Client: The target is the Outer membrane lipoprotein BamD-like domain-containing protein.

Target sequence: MAQCHEEAGDFDQALEEYVAMAAIHPDSPLIPKVMIRINEYYYLKENYPVAARVSGKFIERFPEHELASRMAFRWGQCYYKQEAFDDAAARFEDFAKRYPDDPLCAEALFWAGESFRMDKDVPMAFRYYNRCRWDYPESEAAKYARGRLALPEMLAQFEREADLDDE

Starting minibinder: MSEEEEKRERRRRLIRRIVRLLKEIERLLVELAKEKDEKKQEQIVDTILYVIDVIFDLAAAIKE

Structure prediction before any mutation:
Amino acid sequence: MAQCHEEAGDFDQALEEYVAMAAIHPDSPLIPKVMIRINEYYYLKENYPVAARVSGKFIERFPEHELASRMAFRWGQCYYKQEAFDDAAARFEDFAKRYPDDPLCAEALFWAGESFRMDKDVPMAFRYYNRCRWDYPESEAAKYARGRLALPEMLAQFEREADLDDE
Amino acid sequence: MSEEEEKRERRRRLIRRIVRLLKEIERLLVELAKEKDEKKQEQIVDTILYVIDVIFDLAAAIKE
């Protein structure tokens, strides 16, 4: 039989302390759930600076959460939408390194390529489009990457890389 | 008060501060849901993120 001697005041304090410790537990869903809801709301409203700040904080505090990869991808998307292409490229690169088995890796490689291309870094764009098609040949992202590799600037980059190999 | 009693009281104070901050997040979420001014909404979100940081700083202090 459980001990029933807790006075109402002691029970309330014990309950509050239990809730506090549960909330900060590494596996607790409470704070992550709040942050995800805020992120989704402001992303859908196209408030990308707010959504990016929430995503970045989420990755900092909950890097092992099952939705951490989704938040990391969202972070790159927010920078891309803000036309902060160097930051977007860095976020998509980091995504591919941190979450190599995630279903979004093909998309991350493609959007890294897009970010580098918009930032006028043709050599890096070329390399990321090729990584996308080589590592994920059956993906929708690979179809788009192959389309980008047919652009005149990418064909020129292919010729430059072929010439270096001949040396 | 012994050193051991001081450490336990310090831990209890830190835990109670975390409890208050969790309640503050709840209050801020209610305020956010009612706020229609986008700039004020952004300030409320940034405040929530700050409160979360403080909660984790306090949690780290408890472990020491």

Consultant: All structures and outcomes discussed here are computed predictions, plausible but unconfirmed by measurement.

Client: The first trial is V19H, where the binder's valine rests against target E16. Should I worry about binding?

Consultant: No, predicted binding is about the same. The histidine lies against the target's own V19, while binder A59 loses target I24. The starting design remains the baseline, the best design so far.

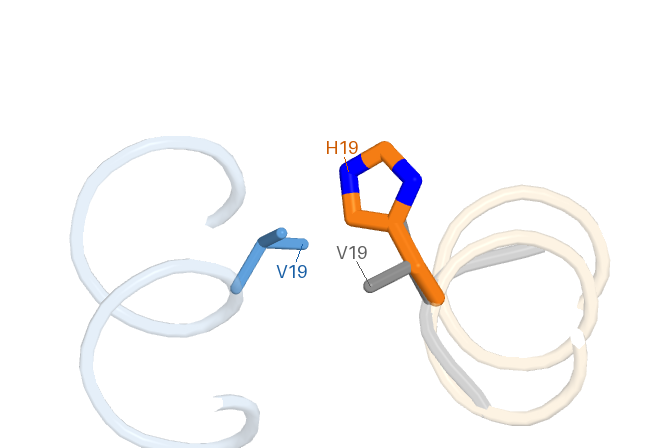
V19H near target V19, with the old binder laid onto the new pose; the old side chain is gray, the new one orange and target residues blue. The close-ups each come from a single predicted structure, whose polar contacts are dashed; the text goes by what most predictions agree on, which may be fewer bonds.

Client: Binder I15, in helix 1, touches target E17. What does I15M do to the strength of the complex?

Consultant: Nothing notable in the model. Methionine keeps E17 and adds target A20 and M21, and binder L22 reaches target L30, but the extra contacts bring no evident benefit.

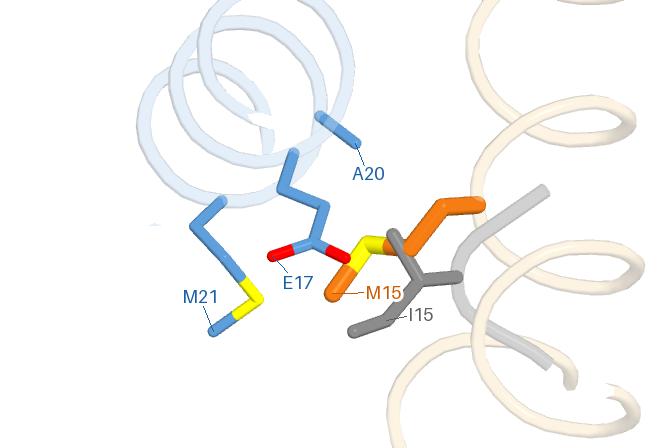
I15M with target E17, A20 and M21.

Client: Binder L22 sits against target A20 and A23. Which direction does binding move with L22N?

Consultant: It is predicted to stay flat. Asparagine only grazes target I31, and binder V19, L49 and A59 lose target E16, V54 and I24, respectively. The contacts don't explain why this is tolerated.

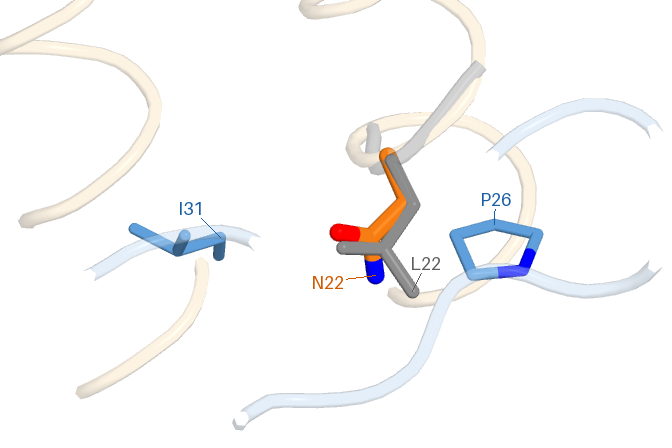
L22N with target P26 and I31, the old binder laid onto the new pose.

Client: Binder R12 brushes target Q13 and E17, and binder A59 meets target I24. Does R12Q/A59Q bind more tightly or more loosely than the baseline?

Consultant: More loosely, the model suggests, and it cannot place the binder reliably. Glutamine may be too large beside I24, but neither substitution can be blamed alone.

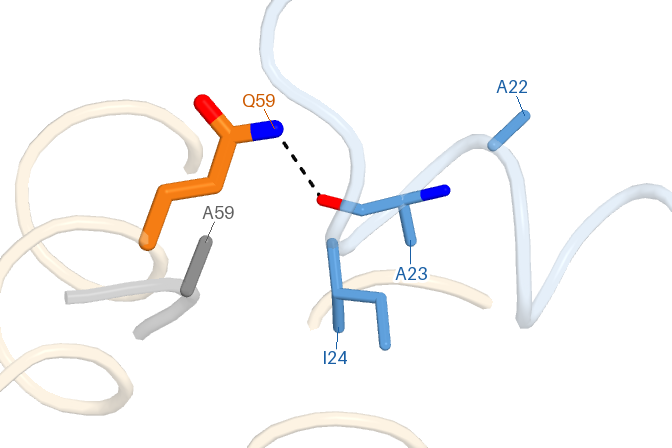
A59Q with target A22, A23 and I24.

Client: Binder F56, in helix 2, lies against target R61 and F62. Does binding get worse or better with F56W?

Consultant: Far worse, by prediction, with no dependable binding arrangement. Tryptophan's larger ring system probably exceeds the available space.

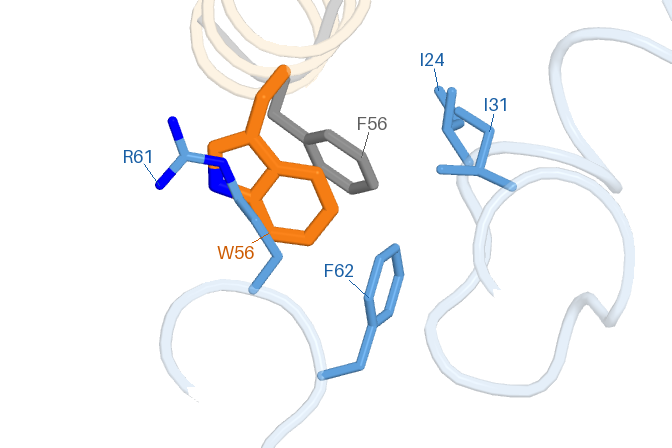
F56W with target I24, I31, R61 and F62.

Client: V19K replaces the binder valine beside target E16. Should I worry about binding?

Consultant: No, it is expected to improve. Lysine forms a salt bridge with E16, and its positive charge probably suits this acidic spot better than valine or a mostly neutral histidine. V19K joins the baseline.

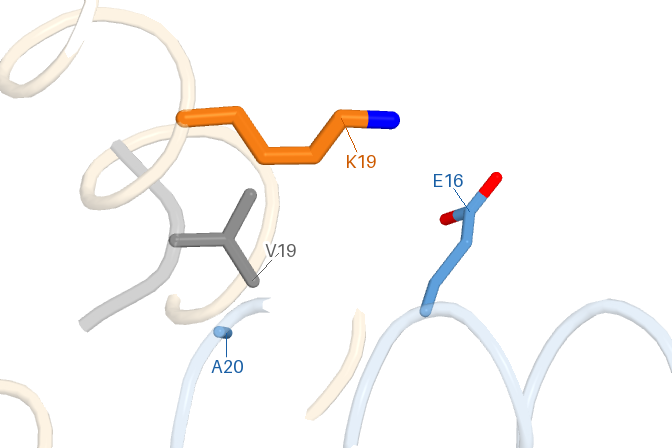
V19K with target E16 and A20.

Client: Binder E42, early in helix 2, hydrogen-bonds to target N47 and touches V50. What does E42V do to the strength of the complex?

Consultant: It greatly weakens the modelled complex, leaving the binder's placement uncertain. Valine's side chain cannot make that hydrogen bond, which may matter in this baseline's arrangement.

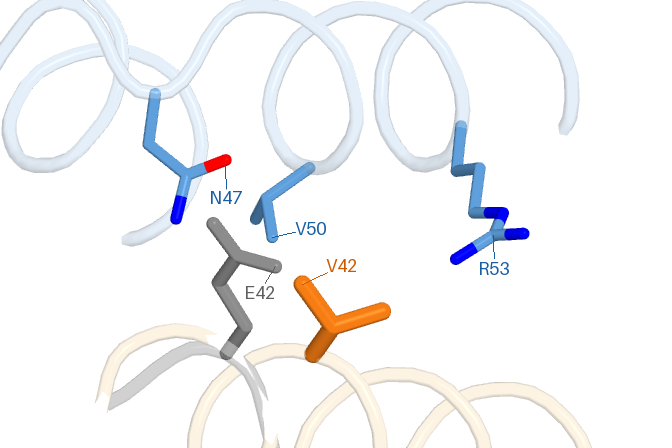
E42V with target N47, V50 and R53.

Client: In the baseline, binder I18 contacts target A20. Which direction does binding move with I18L?

Consultant: Nowhere much, in the prediction. Leucine keeps A20, and binder I55 picks up target I31. Similar size and greasiness probably make the two interchangeable, and the baseline keeps isoleucine.

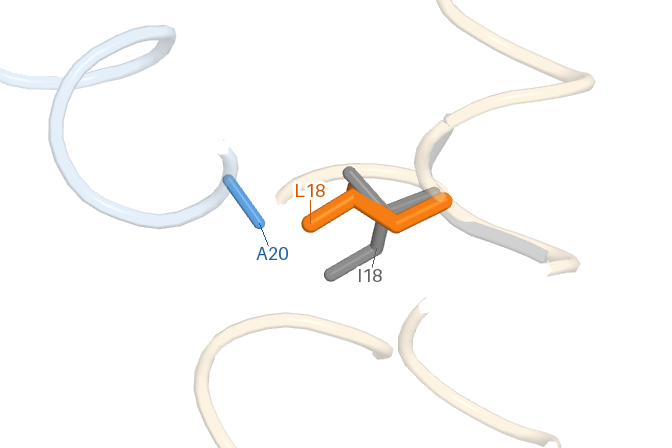
I18L with target A20.

Client: At that same contact with target A20, does I18Y bind more tightly or more loosely than the baseline?

Consultant: Much more loosely, as modelled. Tyrosine finds no lasting partner and the binder shifts. Binder A33 and I55 gain target L15 and I31, but binder I15, K19 and L22 lose target E17, E16 and A23. The bulky ring seems not to fit where leucine does.

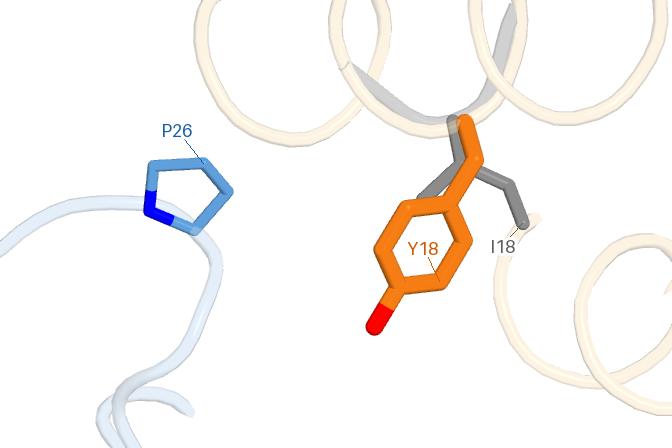
I18Y with target P26, the old binder laid onto the new pose.

Client: Binder L49, in helix 2, lies against target R53, V54 and K57. Does binding get worse or better with L49F?

Consultant: Far worse, by prediction, with no reliable placement of the binder. The rigid ring probably crowds a space that suits leucine.

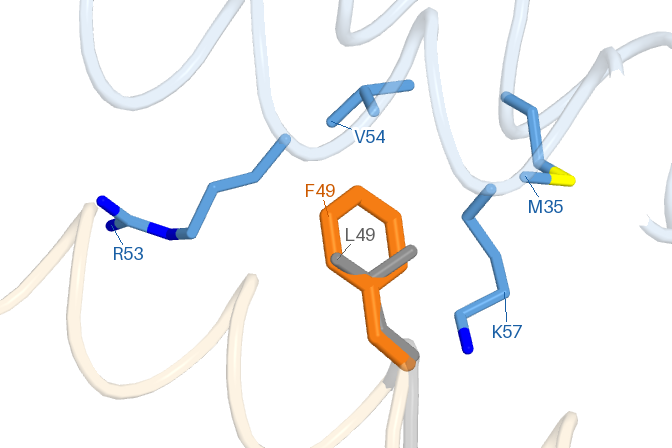
L49F with target M35, R53, V54 and K57, the variant laid onto the earlier design's pose.

Client: Binder R11 only skims target E17. Should I worry about binding with R11K?

Consultant: No, the model suggests it leaves binding alone. Lysine forms a salt bridge with E17, binder R8 forms another with target D10, and binder D53 no longer sits near the like-charged target E60. These pairings may be too exposed to water to count for much, and R11K is not kept.

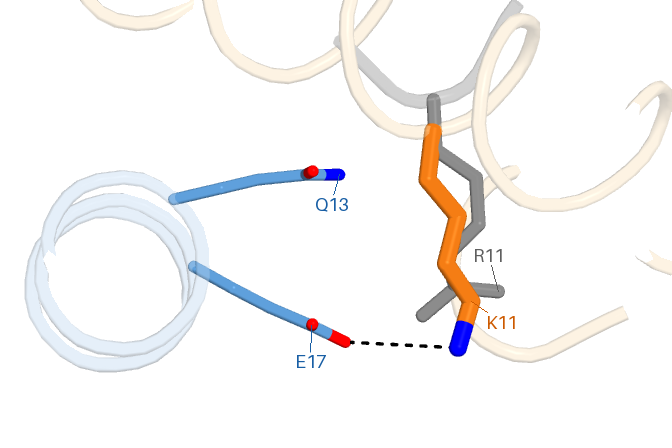
R11K with target Q13 and E17.

Client: Binder A59 nestles against target M21 and I24 in the baseline. What does A59M do to the strength of the complex?

Consultant: It is predicted to weaken it sharply. Methionine meets target P26 instead, the binder moves, and binder I18, K19 and L22 lose target A20, E16 and A23. A long side chain probably pushes the binder out of place, which would also fit R12Q/A59Q.

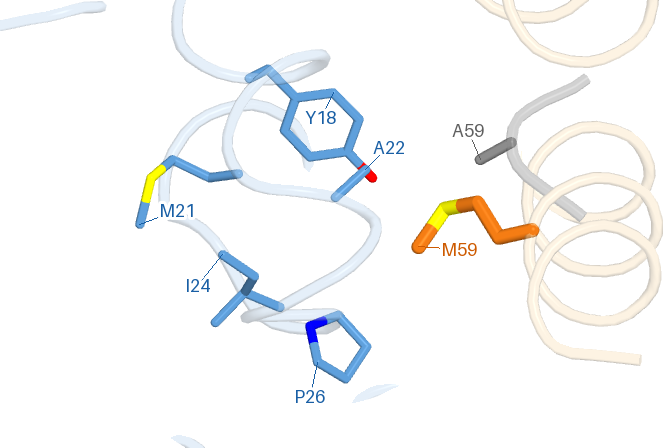
A59M with target Y18, M21, A22, I24 and P26.

Client: Binder E38 hydrogen-bonds to target N47. Which direction does binding move with E38Q?

Consultant: Downward, in the prediction. Glutamine hardly reaches N47, and the distant salt bridge from binder K19 to target E16 disappears. The charged glutamate may be the better hydrogen-bond acceptor here.

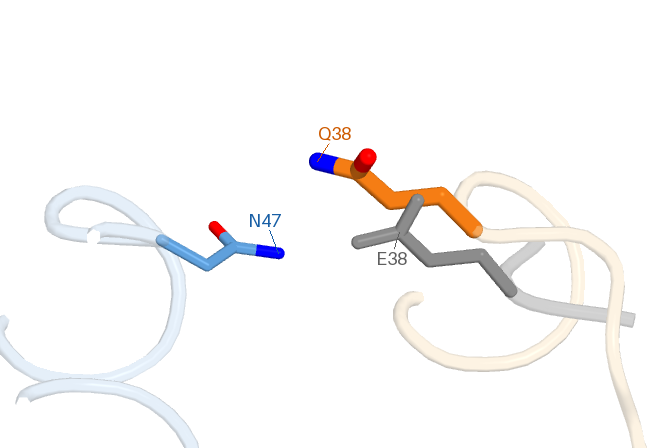
E38Q with target N47.

Client: Binder A33, in helix 1, has no consistent target contact. Does A33P bind more tightly or more loosely than the baseline?

Consultant: Far more loosely, as computed, and no trustworthy arrangement emerges. Proline lacks the backbone NH that helical hydrogen bonding needs, so it probably distorts the binder itself.

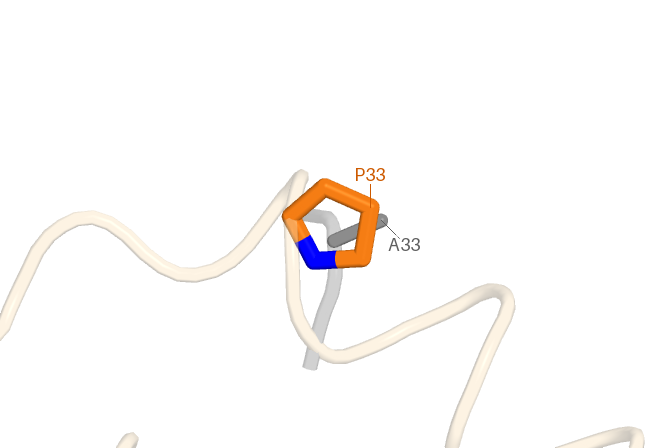
A33P, with no target residue close enough to be drawn.

Client: Binder I25 has no steady partner, while binder F56 touches target I24, R61 and F62. Does binding get worse or better with I25F/F56L?

Consultant: Better, the model predicts, so both are carried forward. F25 reaches target V34, and L56 keeps R61 and F62. The binder shifts, its D57 forming a salt bridge with target R61 while its I15, I18 and L22 lose target E17, A20 and A23. New hydrophobic contact at 25 or reduced bulk at 56 could each help, but their effects cannot be separated.

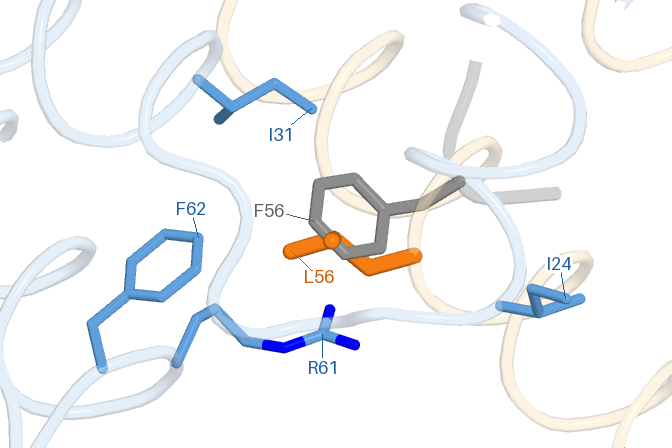
F56L with target I24, I31, R61 and F62.

Client: Binder I48 only grazes target I38. Should I worry about binding with I48W?

Consultant: No, it is predicted to improve, and I48W enters the baseline. Tryptophan spreads across target V34, M35 and I38, probably covering a hydrophobic patch that isoleucine could scarcely reach. As the binder resettles, its L29 meets target I38 and its L32 gains a backbone hydrogen bond to target Y42. Binder Q41 lets go of Y42, and binder E38 trades its hydrogen bond with target N47 for simple contact.

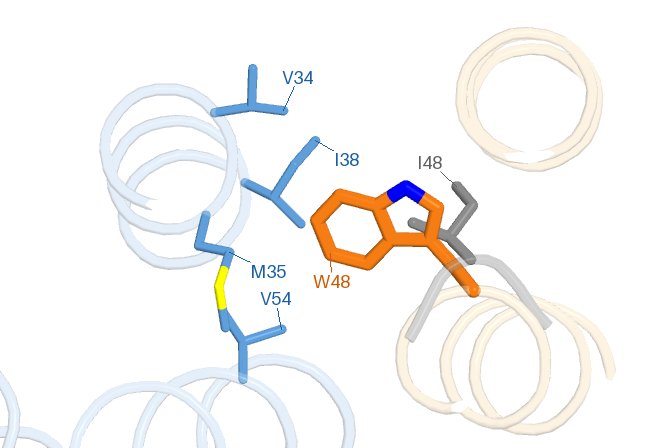
I48W with target V34, M35, I38 and V54.

Client: Binder E42 now lies against target P49, V50 and R53, with a salt bridge to R53. What does E42D do to the strength of the complex?

Consultant: It weakens it in the model. Aspartate keeps the salt bridge but loses the packing. The binder shifts, and its L32, E38 and V45 lose their respective interactions with target Y42, N47 and R53. Charge alone appears insufficient here.

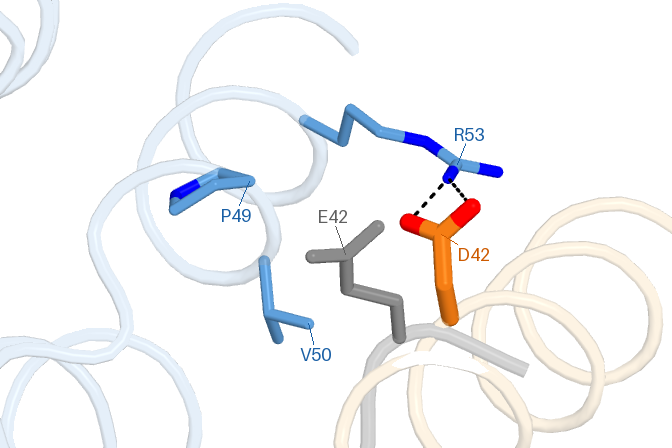
E42D with target P49, V50 and R53.

Client: With binder E42 still against target P49, V50 and R53, which direction does binding move with E42V on this baseline?

Consultant: Upward, as modelled, and E42V is kept. Valine rests on target V50 and R53 without the salt bridge, although binder L29 stops packing against target V34, and binder V45 and D46 against R53. The same substitution is strongly unfavorable in the earlier trial, where E42 hydrogen-bonds to target N47. The intervening shifts may have made this a site where nonpolar contact matters more than charge.

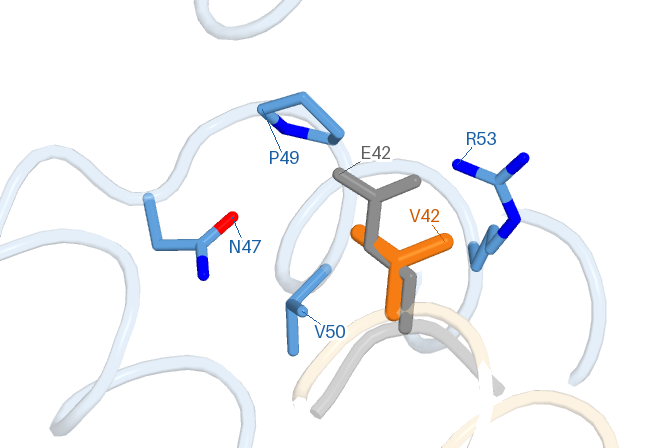
E42V with target N47, P49, V50 and R53.

Client: Which design comes out best overall?

Consultant: The one carrying V19K/I25F/E42V/I48W/F56L. It is predicted to bind far better than the start, with a confidently modelled interface.

Final sequence: MSEEEEKRERRRRLIRRIKRLLKEFERLLVELAKEKDEKKQVQIVDTWLYVIDVILDLAAAIKE

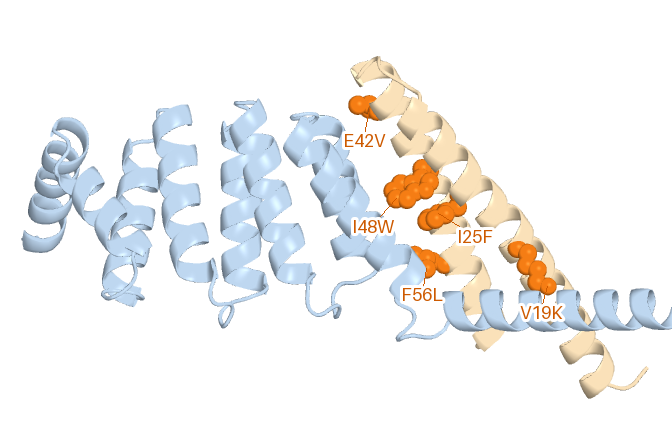
The whole final complex, with the target pale blue, the binder pale orange and side chains that differ from the start as orange spheres.

Client: What does this target want from a binder?

Consultant: The predictions favor hydrophobic coverage of target I31, V34, M35 and I38, supplied by binder F25, L29, I52 and the large ring of W48. Aliphatic side chains suit the neighboring surface: binder V42 and V45 on target V50, binder L49 on target V54, and binder L56 on target R61 and F62.

Around that core, the predictions favor complementary charges, with binder D46, D53 and D57 facing target R53, K57 and R61, and binder K19 near target E16. Binder E38 and Q41 provide polar partners for target N47.

The predictions disfavor oversized side chains such as tyrosine at binder position 18, phenylalanine at 49, tryptophan at 56 and methionine at 59, as well as proline at 33, glutamine at 38 and aspartate at 42. Valine at 42 is favored only in the later setting, with F25, W48 and L56 in place.